Editing a minibinder against a YqgE/AlgH family protein

The target is a YqgE/AlgH family protein from a Planctomycetota bacterium.

Target sequence: MPRRRSGDPMPSRSSRAGTVVNEASMGSLSGHLLVAAAKLNDPNFSRTVVLLVEHDRGGALGLVLNRPGAESLDRVWDESANGPCPADVVVMNGGPLEGPLLALHANPVMTERDIVPGVFLAMRKDLVVTLVRDNHAPLLVFAGYSGWGAGQLDAEVAAGDWRIAPATSDFVFGDSDSLWQRATTHVADTNLAAALRIKHRPAKPWHN

Starting binder: MDYSYLLEEFGFSPETLEVIEEIAEEKRREAEREGRNPEFAEFRAYLEMMQFSPGMTREEVRALFAAQ

The predicted pose of the binder on its target:
Amino acid sequence: MPRRRSGDPMPSRSSRAGTVVNEASMGSLSGHLLVAAAKLNDPNFSRTVVLLVEHDRGGALGLVLNRPGAESLDRVWDESANGPCPADVVVMNGGPLEGPLLALHANPVMTERDIVPGVFLAMRKDLVVTLVRDNHAPLLVFAGYSGWGAGQLDAEVAAGDWRIAPATSDFVFGDSDSLWQRATTHVADTNLAAALRIKHRPAKPWHN
Amino acid sequence: MDYSYLLEEFGFSPETLEVIEEIAEEKRREAEREGRNPEFAEFRAYLEMMQFSPGMTREEVRALFAAQ
Repeated sequence: MPRRRSGDPMPSRSSRAGTVVNEASMGSLSGHLLVAAAKLNDPNFSRTVVLLVEHDRGGALGLVLNRPGAESLDRVWDESANGPCPADVVVMNGGPLEGPLLALHANPVMTERDIVPGVFLAMRKDLVVTLVRDNHAPLLVFAGYSGWGAGQLDAEVAAGDWRIAPATSDFVFGDSDSLWQRATTHVADTNLAAALRIKHRPAKPWHN
Repeated sequence: MDYSYLLEEFGFSPETLEVIEEIAEEKRREAEREGRNPEFAEFRAYLEMMQFSPGMTREEVRALFAAQ
């Protein structure tokens, strides 16, 4: 269970929980959204949508997409090192674990890690600072992150804590206030279409 | 290391930082052998250390990662 960031770290989702005896039962969920089930009561994750940037045998790392942080960028920006703080950058709360500023962005010339088409993750300090200083939309800046130990995410998904959908740039960079509802509806629609075995669902132009 | 800046100001001793850097590099090489992202594996090792007390000794850091 993740904890809020505070001075003394008490890792819950960042620790390795134990040895996974079998190979991963569902494969990698990197580049997918975790959509919190309505029953998930953990205050760090209730009604959240998490982008999984990495998921393998060693665990998982994700960024909560729909929680604006309490701190403004100027509280964490070193002007002597980086120049004047940009005025309009919102810092999101990416999860309860302490970490560096991270950025999701769409600039294909400034790539560090490709997540899905049109969505890149910047982890290196110099790249994050450059992206924030330039402040070209779309740009999401995160303080904090979400982590799972070996096998932990797999167990939570099996327990029904999370619904899963492939991430798209529209979900990642879209409106954060409506994101949980839109992702929940999308998963429900996808499940219904699969259950009915619809061979073709004609899309009207306004639905594509 | 590009990610060693993450632990600046945490107060780890230079001896403990040296072990952390060694382990992060080992995690990088392990990921390469397994076909995982090596830069990300190195990054995660540093992130994990951000969760712990800077008073950890080099022996405690080695024990932490040996238990994985």

All structures and binding effects described here are computed predictions, not measurements.

The first candidate combines M50Y and F52V. Binder Met50, in helix 3, rests on target Gly99 and Pro100, while loop residue Phe52 has no lasting target contact. It ranks about level with the start, which remains the running best. Tyr50 keeps both contacts and adds target Glu98, but the pose shifts and binder Gln51 loses its hydrogen bond to that residue's backbone. Gains and losses may cancel.

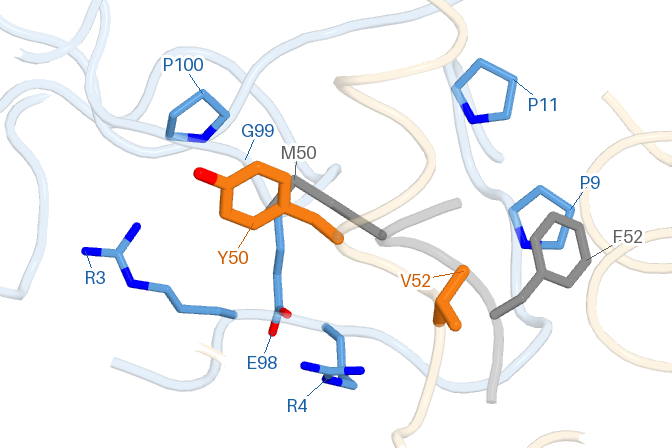
M50Y and F52V near target Arg3, Arg4 and Glu98 to Pro100, with old side chains gray, new ones orange and target residues blue. Dashes in these pictures mark polar contacts in a single prediction; the text goes by what most predictions agree on, which may be fewer bonds.

Q51M replaces a helix 3 glutamine that lies against target Leu97 and hydrogen-bonds to Tyr145 and the Glu98 backbone. The predicted effect is negative, and no reliable pose emerges. Methionine has similar reach but no amide, so the lost hydrogen bonds are the likely cause.

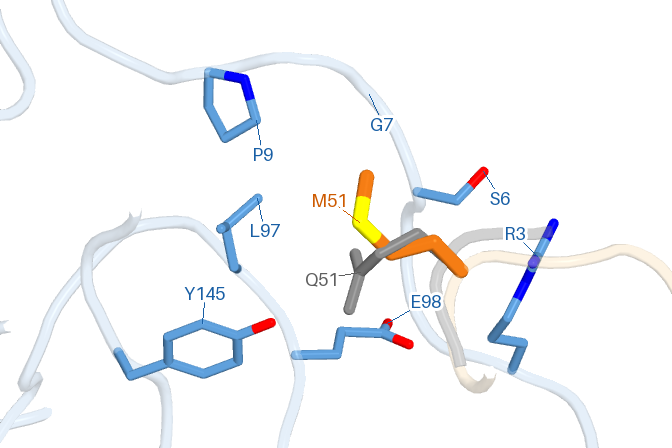
Q51M with target Leu97, Glu98 and Tyr145.

F40M and R44H both fall in helix 3. Binder Phe40 sits against target Val53, Glu54, Leu61 and Met123; binder Arg44 forms a salt bridge with Asp56, hydrogen-bonds to the Gly58 backbone and touches Gly59. The candidate ranks worse and cannot be placed with confidence. Losing either the broad ring or the long, charged side chain could be responsible.

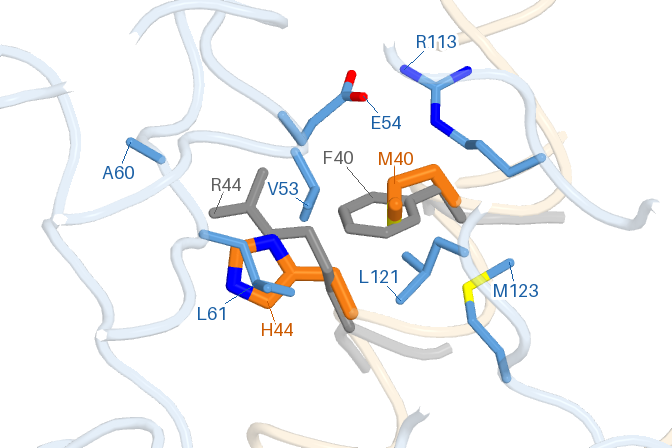
F40M and R44H with target Val53, Glu54, Leu61 and Met123.

Y3L alters the binder's N-terminal loop, where Tyr3 hydrogen-bonds to target Glu112 and leans on Met123. This candidate is predicted to bind more weakly, with an uncertain pose. Leucine offers nonpolar surface but no hydroxyl, suggesting that the polar tip or the ring matters.

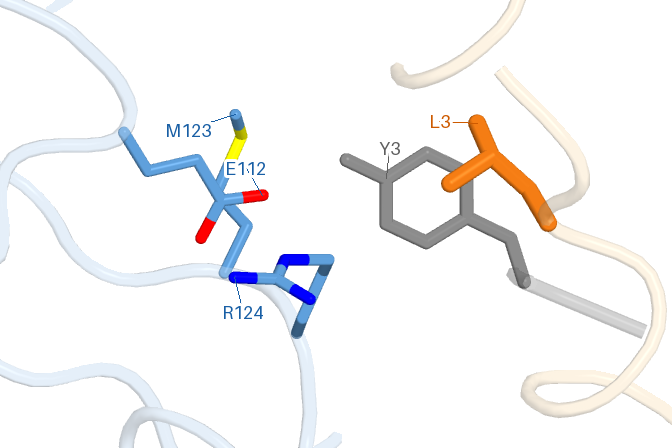
Y3L with target Glu112, Met123 and Arg124.

M50V changes the binder methionine that covers target Gly99 and Pro100. It ranks worse. Val50 only grazes target Glu98 and Gly99, so a short, branched side chain probably cannot span a gap that methionine and tyrosine both cross.

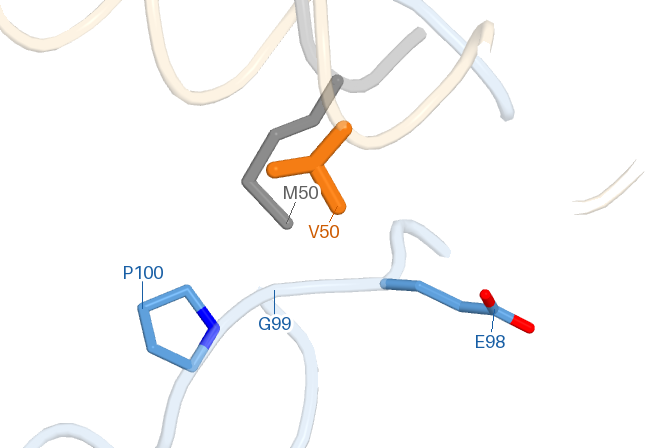
M50V with target Glu98, Gly99 and Pro100.

L47M swaps a helix 3 leucine lying against target Pro100 and Tyr145. The predicted effect is negative. Met47 keeps both partners and adds a backbone hydrogen bond to Tyr145 in a shifted pose, so the contacts do not explain the decline.

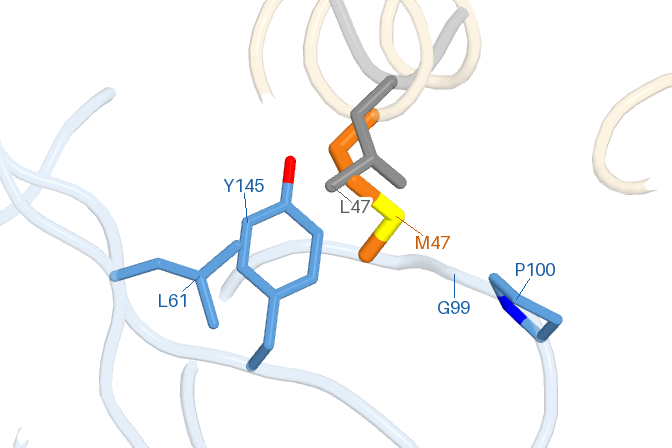
L47M with target Pro100 and Tyr145.

F43L edits a helix 3 ring that contacts target Pro100, Leu102 and Met123. The candidate is predicted to bind more tightly and becomes the running best. Leu43 keeps only Met123, and some packing elsewhere is lost, including binder Leu47 on target Pro100. However, binder Asn37 now hydrogen-bonds to target Glu54 and, through its backbone, to Asp56, which binder Phe40 also reaches. The smaller side chain may let the start of the helix settle closer to the target's strand.

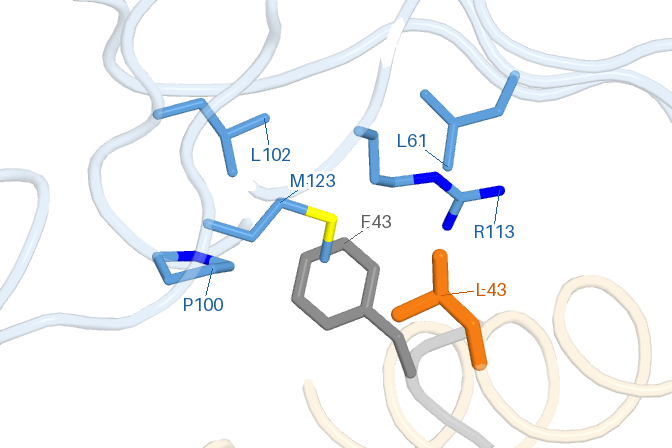
F43L with target Pro100, Leu102 and Met123.

E30Q, in helix 2, and E39D, in helix 3, change two binder glutamates with no steady target partner. The pair ranks better and is carried forward. Gln30 stays out of contact, while Asp39 forms a salt bridge with target Arg113. Binder Tyr3 gains a hydrogen bond to Arg113, and binder Tyr5 one to target Glu112. The shorter acid plausibly positions its charge better, though neither edit is tested alone.

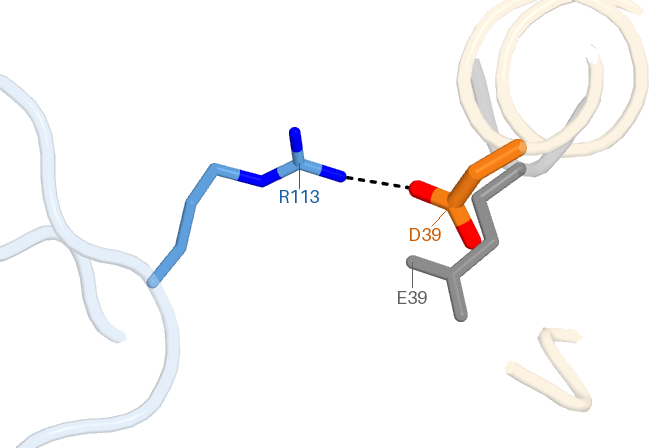
E39D with target Arg113.

The next candidate pairs F52V with L64Q, in helix 4. Neither original residue touches the target consistently. The predicted effect is strongly negative. The replacements make no steady contact either, and the only gain, binder Glu9 against target Lys125, explains nothing. One possibility is that polar glutamine disturbs the binder's own packing, but the edits are not separated.

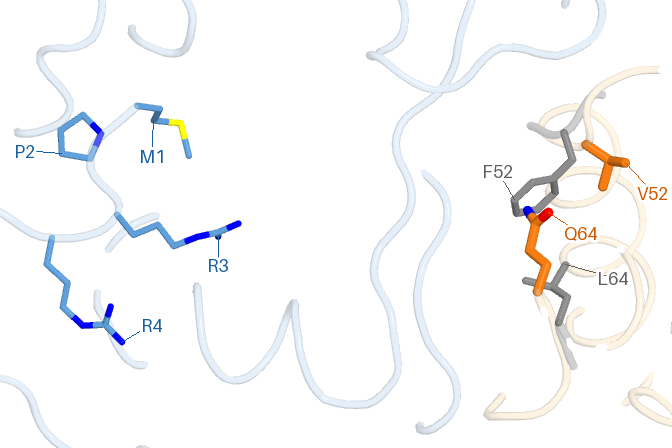
F52V and L64Q with target Met1, Pro2, Arg3 and Arg4.

F40S comes with L64E. In the running best, binder Phe40 covers target Glu54, Asp56, Gly59, Ala60 and Leu61, while binder Leu64 has no regular partner. The candidate ranks far worse. Ser40 makes only a hydrogen bond to Glu54, the pose moves, and binder Asn37 loses its hydrogen bonds. Salt bridges from binder Arg44 to target Glu54 and Asp56 do not compensate. The missing ring is a likely cause, although Glu64 may contribute.

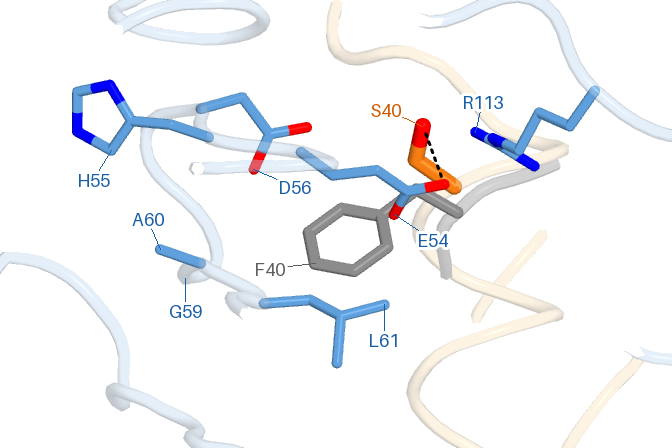
F40S with target Glu54, Asp56, Gly59, Ala60 and Leu61.

F40G alone removes the binder side chain covering that same patch. It is predicted to bind more weakly. Gly40 merely brushes target Glu54 and Arg113; in the shifted pose, binder Leu43 reaches target Leu61 and binder Arg44 pairs with Asp56. These substitutes apparently cannot replace a flat ring lying over small residues, and glycine may also loosen the helix.

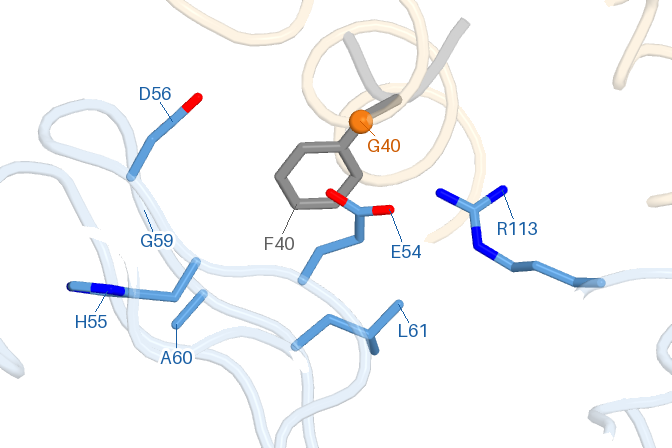
F40G with target Glu54, Asp56, Gly59, Ala60, Leu61 and Arg113.

F10Y and E48D change a binder loop phenylalanine without a steady partner and a helix 3 glutamate that skims target Tyr145. The predicted effect is positive, and both edits join the running best. Tyr10 lies against target Arg5, binder Leu64 now meets target Pro2, and Asp48 still only skims Tyr145. Engaging the target's N-terminal loop may be the benefit, but neither edit can take sole credit.

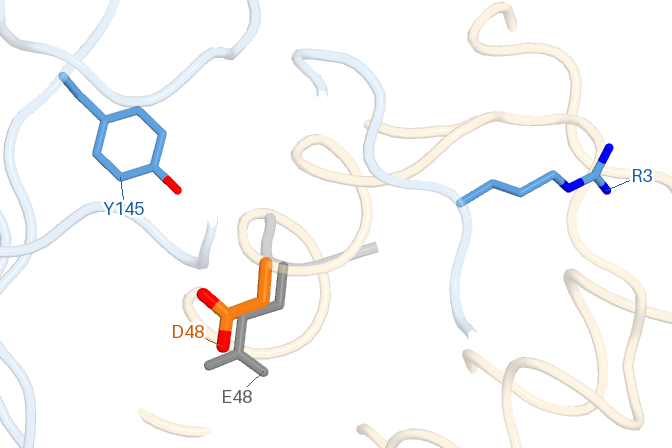
E48D with target Arg3 and Tyr145.

F40G is now applied to this updated binder, whose Phe40 still covers target Glu54, Asp56 and Gly59 to Leu61. It ranks far worse. Gly40 scarcely reaches Glu54 and the pose shifts. Binder Arg44 trades a hydrogen bond to the target Trp148 backbone for contacts with Asp56, Gly59 and Ala60, while binder Phe52 and Leu64 leave target Pro2. The ring seems to set an orientation on which distant contacts depend.

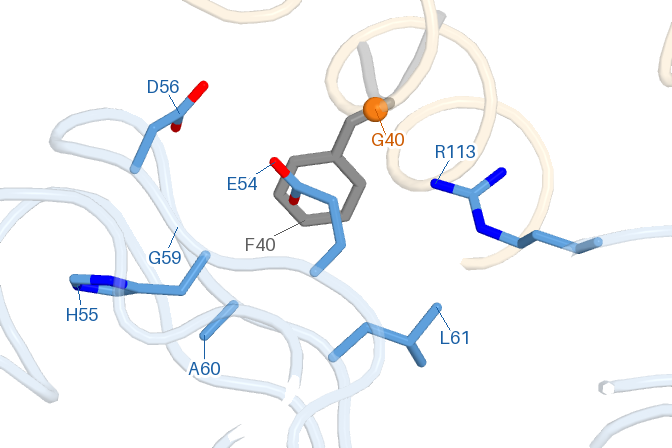
F40G with target Glu54, Asp56, Gly59, Ala60 and Leu61.

Another candidate combines F40G with D48P, replacing both that ring and the binder aspartate at the edge of target Tyr145. It is predicted to bind much more weakly and has no dependable pose. F40G is already costly alone, and proline, lacking a backbone NH, may further disrupt helix 3.

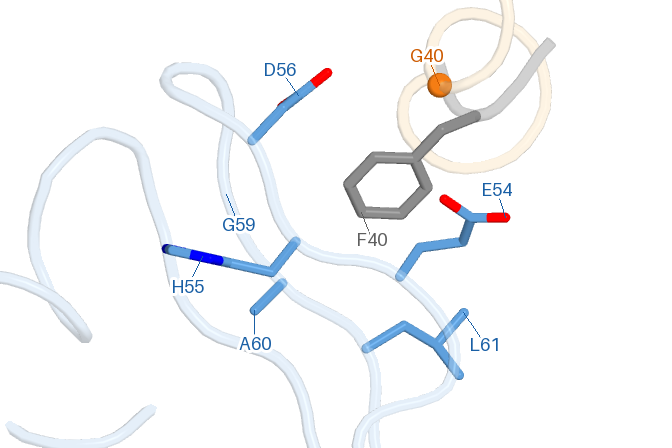
F40G laid onto the earlier design's pose, with target Glu54 to Asp56 and Gly59 to Leu61.

R36M and F40Y replace a binder loop arginine resting on target Asp56 and Arg57, and the ring over the adjoining strand patch. The predicted effect is strongly negative, with no trustworthy placement. Methionine removes a positive charge beside Asp56, and tyrosine's hydroxyl may not fit the patch; either could account for the result.

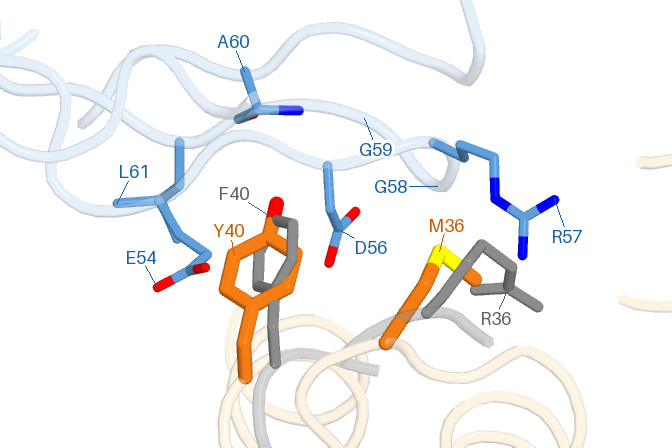
R36M and F40Y with target Glu54 and Asp56 to Leu61.

The best design overall carries F10Y, E30Q, E39D, F43L and E48D. It ranks far better than the start, and its interface is predicted with confidence.

Final binder: MDYSYLLEEYGFSPETLEVIEEIAEEKRRQAEREGRNPDFAELRAYLDMMQFSPGMTREEVRALFAAQ

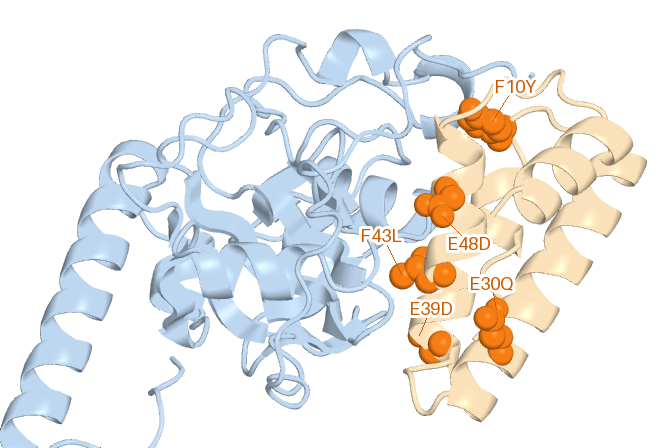
The final complex, with the target pale blue, the binder pale orange and side chains that differ from the start as orange spheres.

The predictions favor an interface built on binder helix 3. Position 40 suits phenylalanine, spread over target Glu54, Asp56 and Gly59 to Leu61, and position 43 suits the smaller leucine against Met123. Leucine is preferred to methionine at 47, beside target Tyr145. Position 50 appears to need a long side chain to reach target Gly99 and Pro100, and 51 a glutamine that hydrogen-bonds to Tyr145 and the Glu98 backbone.

Around this core, the favored design places binder Asp39 and Tyr3 at target Arg113, Tyr5 at Glu112, Asn37 at Glu54 and Asp56, and Arg44 at the Trp148 backbone. Binder Tyr10, Phe52 and Leu64 meet the target's N-terminal loop, though their separate contributions are untested.

The predictions argue against removing the ring at binder position 40, shortening 50 to valine, or making 3 or 51 purely nonpolar. Polar residues at 64, proline at 48, histidine at 44 and methionine at 36 also warrant caution, though each appears only alongside another edit.